Ranking minibinder variants against a DUF2147 protein

The target was a DUF2147 domain-containing protein from Allomuricauda.

Target sequence: MRSLMALAFFCLLLLKTHGQTKSTDITGTWLNDKEDAHVEIYQKGDDFFGKIVWLKEPNAPNGEPKTDQNNPTKSLRTRKIMGINIISDLSFDGKTWEDGKVYLPKKGKEADCSAELSEDHNSLALHITKLWFSTSVTWTRL

Starting binder sequence: SMFERMMETLARVAKGVRPLLPPEFRPELQEIYEYVKESVRSAFSMLDDPGEIRSAFALIYGYMLADIAELRQEAKEAAANQ

All structures and effects described here are computed predictions that have not been verified by measurement.

The first mutant was S39M+M46I+L47Q+M64I. The binder's Ser39 had hydrogen-bonded to the backbone of target Trp132, a residue that Met64 grazed. Met46 had rested against target Leu104, Ala111, Lys130 and Phe133, and Leu47 against Phe133. Incorporating these mutations was predicted to reduce affinity sharply. No reliable pose emerged, perhaps partly because methionine lacks serine's hydrogen-bonding hydroxyl.

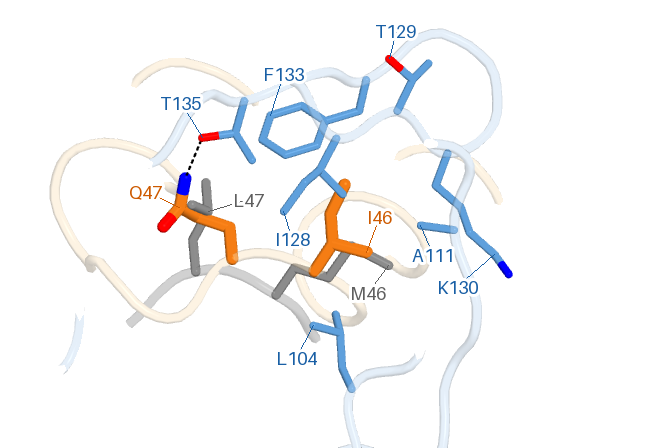
M46I+L47Q near target Leu104, Lys130 and Phe133, with old side chains gray, new ones orange and target residues blue. These views use one predicted model apiece and draw its polar contacts as dashes; the text goes by what most predictions agree on, which may be fewer bonds.

A56V enlarged an alanine in the binder's third helix that lay against target Phe133. This mutation was flagged for a possible large loss of predicted affinity. The binder could not be placed with confidence, suggesting that a branched side chain did not fit beside the ring.

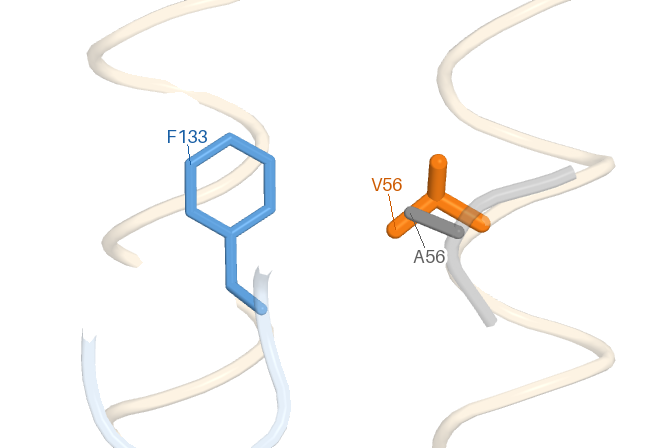
A56V beside target Phe133.

Y35F+V36F+M46Y+L47Y altered the binder's second helix and the following loop. Tyr35 had touched target Leu131 and Trp132, Val36 had met Trp132, and Met46 and Leu47 had shared Phe133. This mutant ended up binding far worse in the prediction. Its pose was uncertain, and the added rings may have crowded the target's own.

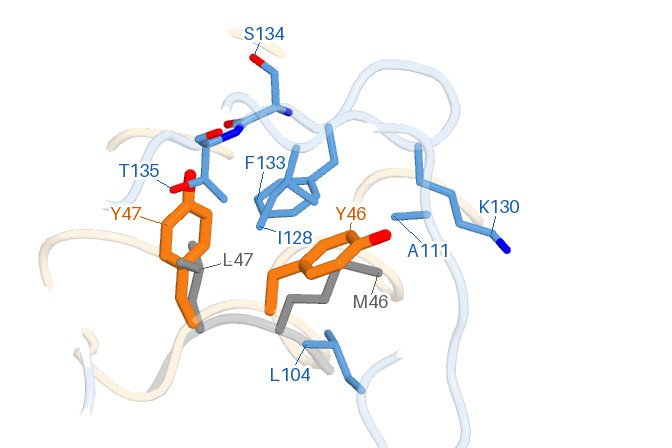
M46Y+L47Y overlaid on the parent pose, near target Leu104, Lys130 and Phe133.

Y35W+I60F enlarged both the binder's Tyr35, beside target Leu131 and Trp132, and its Ile60, which contacted Trp132 and Phe133 from the third helix. Incorporating the pair was expected to weaken binding greatly. No convincing complex formed, possibly because one or both replacements were too bulky.

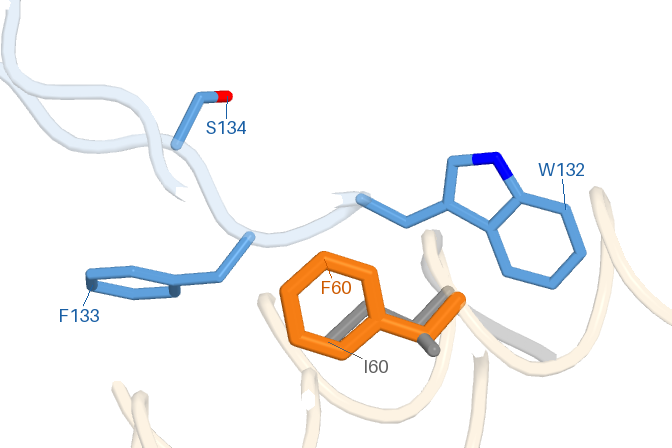
I60F overlaid on the parent pose, near target Trp132, Phe133 and Ser134.

S42Q+I60W changed the same isoleucine along with the binder's Ser42, which lay against target Lys130 and Phe133. The prediction flagged a possible steep drop in affinity. There was no dependable pose to inspect, but a ring at position 60 was again a plausible obstacle.

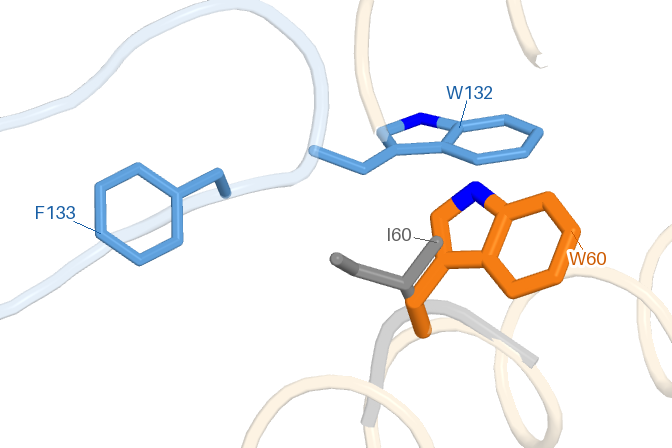
I60W overlaid on the parent pose, near target Trp132 and Phe133.

V36F+A43M+L47N+Y63I replaced the binder's Val36 and Tyr63, both against target Trp132, and its Ala43 and Leu47, both against Phe133. The binder ended up with far weaker predicted binding and no settled position. Crowding at 36 or 43, or lost packing at 47 or 63, could have been responsible.

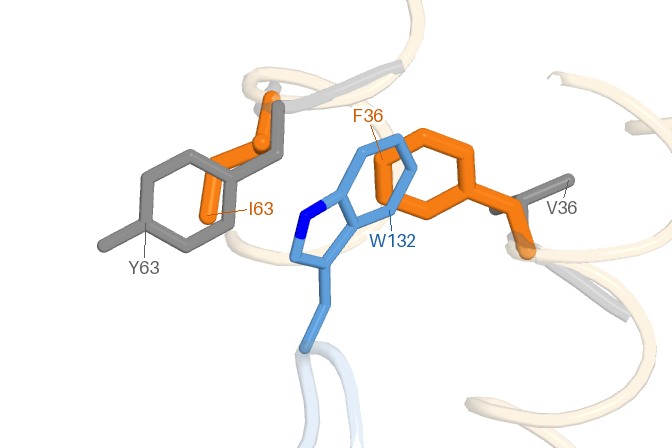
V36F+Y63I overlaid on the parent pose, around target Trp132.

V36G removed the binder's valine side chain that touched target Trp132 from the second helix. Incorporating it was predicted to boost affinity, and this mutant replaced the start as the parent sequence. Gly36 hardly reached Trp132, but the binder's Met64 now nestled against it. Although glycine usually destabilizes a helix, the space it left may have let the tryptophan sit better.

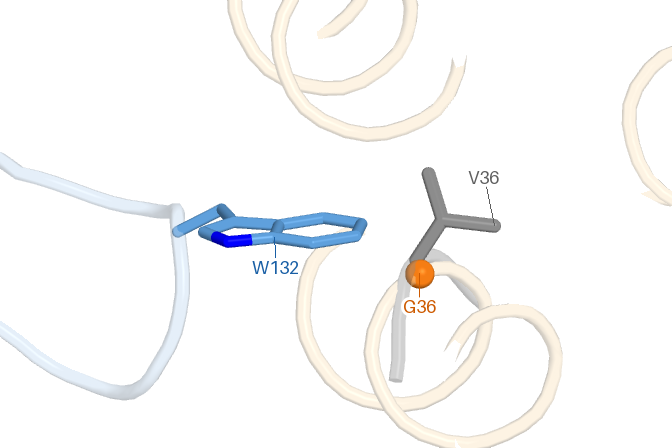
V36G beside target Trp132.

G36V+S39Y+S42E+A43I restored that valine and replaced the binder's Ser39, bonded to target Trp132, as well as Ser42 and Ala43, both against Phe133. The set was flagged for a possible large fall in computed affinity. With no trustworthy pose, added bulk and loss of the Ser39 hydrogen bond could only be suspected.

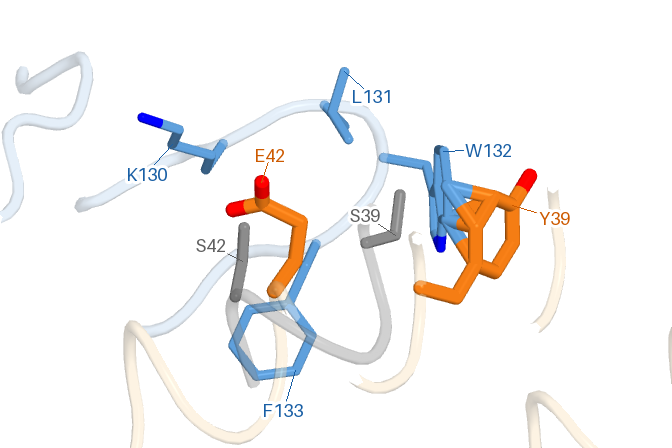
S39Y+S42E near target Lys130, Leu131, Trp132 and Phe133.

S42E+L59Q changed the binder's Ser42, next to target Lys130 and Phe133, and its third-helix Leu59, which had no consistent target contact. This mutant ended up binding far better in the prediction and became the parent sequence. Glu42 formed a salt bridge with target Lys109 and lay along Lys130, Leu131 and Phe133, while Gln59 met Phe133 and hydrogen-bonded to the backbone of target Ser134.

Elsewhere on the binder, Asp48 gained a salt bridge to target Lys107, Ser39 shifted its packing from Trp132 to Leu131, and Met46 left Ala111 and Phe133 for Lys109. The polar additions probably suited the target's lysines and available backbone, though neither mutation was tested alone.

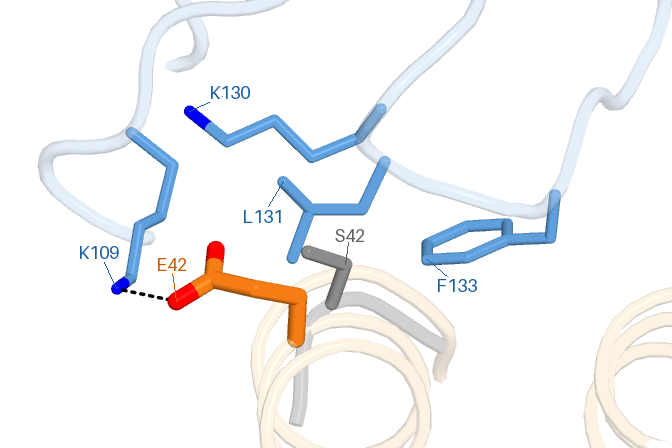
S42E among target Lys109, Lys130, Leu131 and Phe133.

E38V+L47F+I60F+Y63V replaced the binder's Glu38, which touched target Leu131, and its Leu47, Ile60 and Tyr63, which together flanked Trp132 and Phe133. Incorporating these mutations was predicted to cut affinity severely. The pose was unresolved, as with the earlier mutants carrying a ring at 60, although the other changes may have contributed.

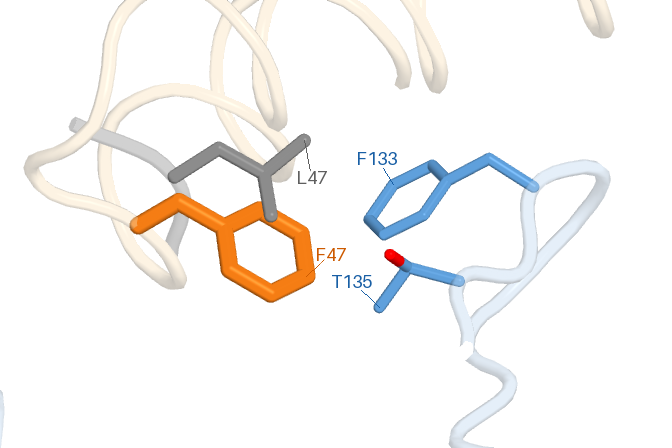
L47F near target Phe133 and Thr135.

S45E+M46Q altered the end of the binder's second helix, where Ser45 had grazed target Lys107 and Lys109, and Met46 had leaned on Lys109 and Lys130. The prediction flagged a possible large affinity loss. Yet Glu45 made a salt bridge with Lys109, and Gln46 touched target Leu104, Lys109 and Lys130. These contacts did not explain the result.

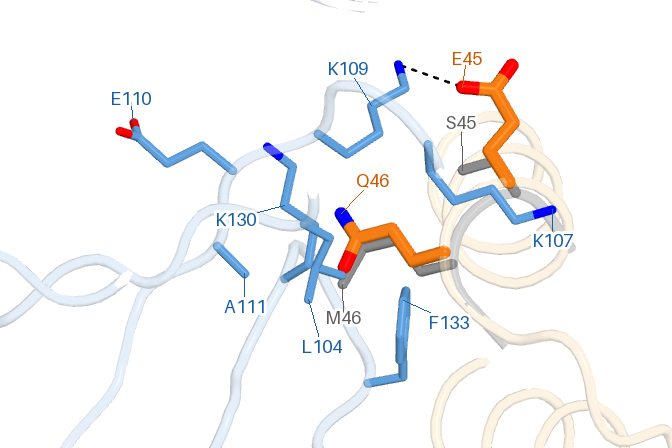
S45E+M46Q near target Leu104, Lys107, Lys109 and Lys130.

In S39E+A43L+M46Y+D67M, the binder gave up Ser39, bonded to target Trp132; Ala43, against Phe133; Met46, against Lys109 and Lys130; and Asp67, which only brushed Trp132. It ended up with much poorer predicted binding. No clear pose remained, perhaps because larger side chains held the second helix away from the target.

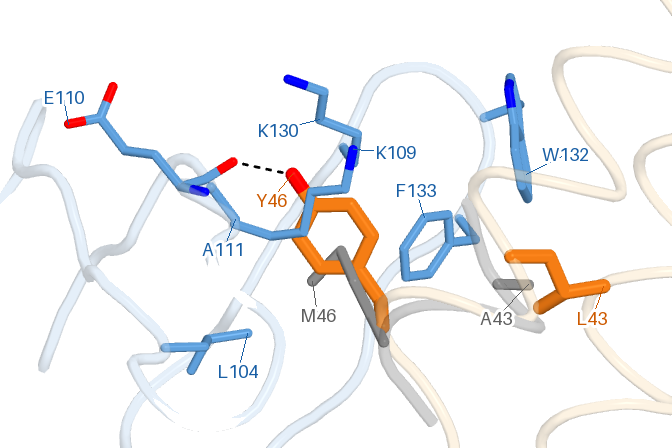
A43L+M46Y near target Lys109, Lys130, Trp132 and Phe133.

Y35L+S45E+E52V+D67F replaced the binder's Tyr35, against target Leu131 and Trp132, and its Ser45, Glu52 and Asp67, which skimmed target Lys107 and Lys109, Thr135, and Trp132, respectively. Incorporating the set was predicted to raise affinity, making it the new parent sequence. Leu35 kept only the Trp132 contact, Glu45 formed a salt bridge with Lys109, Val52 stayed marginal, and Phe67 settled against Trp132. The charge pairing and aromatic packing may both have helped. Since S45E was tolerated here, the loss with S45E+M46Q more likely came from making position 46 polar.

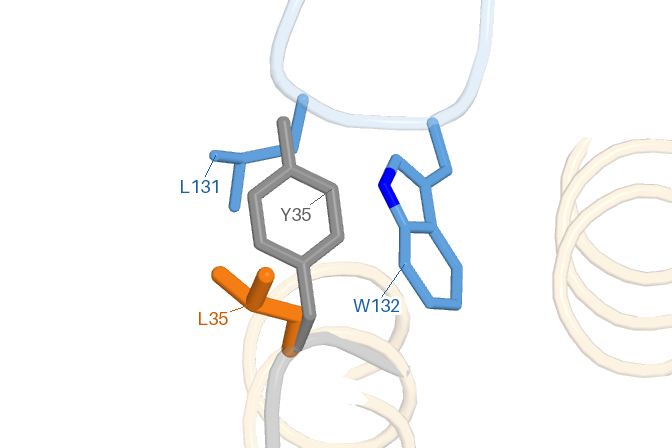
Y35L near target Leu131 and Trp132.

L35Y+M64F put rings in place of the binder's Leu35 and Met64, both touching target Trp132. The pair was flagged as possibly neutral for predicted affinity and was not carried forward. Tyr35 regained target Leu131, and both rings met Trp132, so a broader contact apparently brought no advantage.

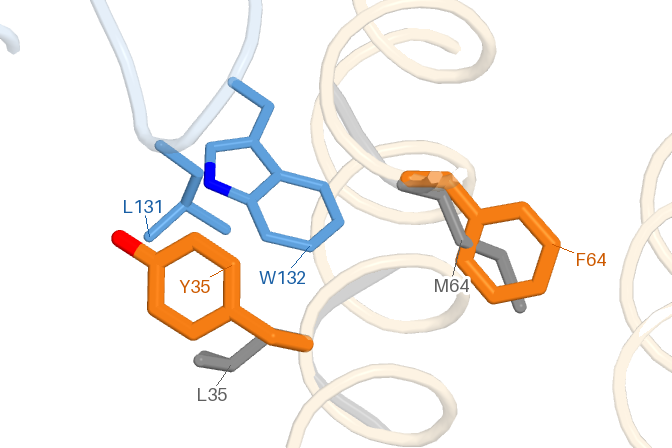
L35Y+M64F near target Leu131 and Trp132.

L35D introduced a charge where the binder's Leu35 lay against target Trp132. The binder ended up binding far worse in the prediction, without a credible pose. Aspartate is short and costly to remove from water, which probably made it a poor partner for the tryptophan.

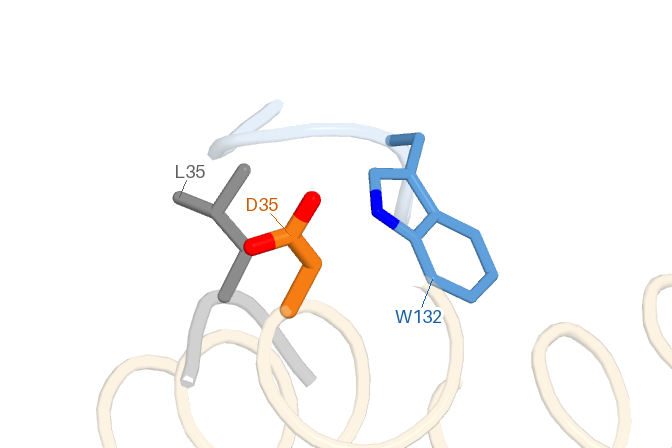
L35D beside target Trp132.

M64F alone replaced the binder's methionine against target Trp132. Incorporating it was expected to leave affinity about the same, and the parent sequence was retained. Phe64 kept the contact, suggesting that either hydrophobic residue served. Read alongside L35Y+M64F, this also implied that leucine and tyrosine were roughly interchangeable at 35.

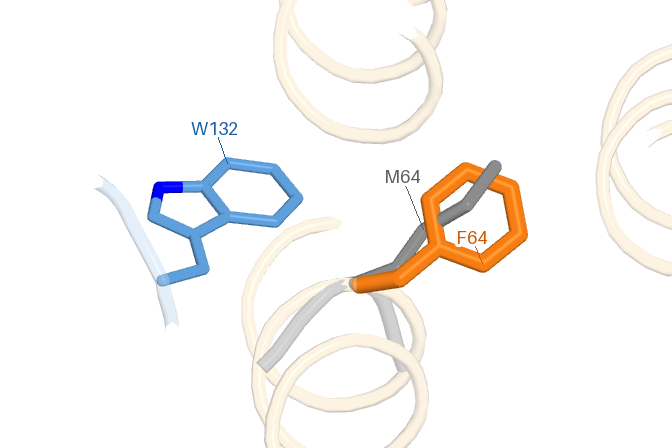
M64F beside target Trp132.

The best design overall carried Y35L+V36G+S42E+S45E+E52V+L59Q+D67F. It had a confidently modelled interface and was predicted to bind far better than the start.

Final binder sequence: SMFERMMETLARVAKGVRPLLPPEFRPELQEIYELGKESVREAFEMLDDPGVIRSAFAQIYGYMLAFIAELRQEAKEAAANQ

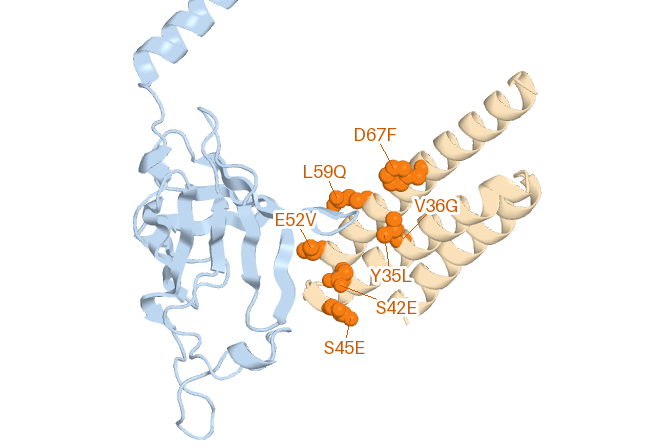
The whole final complex, with the target pale blue, the binder pale orange and side chains that differ from the start as orange spheres.

The predictions favored a binder that enclosed the target's Trp132 and Phe133 without crowding them. Around Trp132, this meant leucine or tyrosine at binder position 35, glycine at 36, methionine or phenylalanine at 64, and Ile60, Tyr63 and Phe67, with Ser39 hydrogen-bonding to the target backbone. Around Phe133, it meant small alanines at binder positions 43 and 56 alongside Leu47 and Ile60.

The favored designs also paired binder Glu42 and Glu45 with target Lys109, binder Asp48 with target Lys34 and Lys107, and binder Gln59 with the backbone of target Ser134, while keeping methionine at 46. The clearest things to avoid were aspartate at 35 and valine at 56. Rings at 60, larger residues at 39 or 43, and replacements for Met46 were also disfavored, although they were only tested alongside other mutations.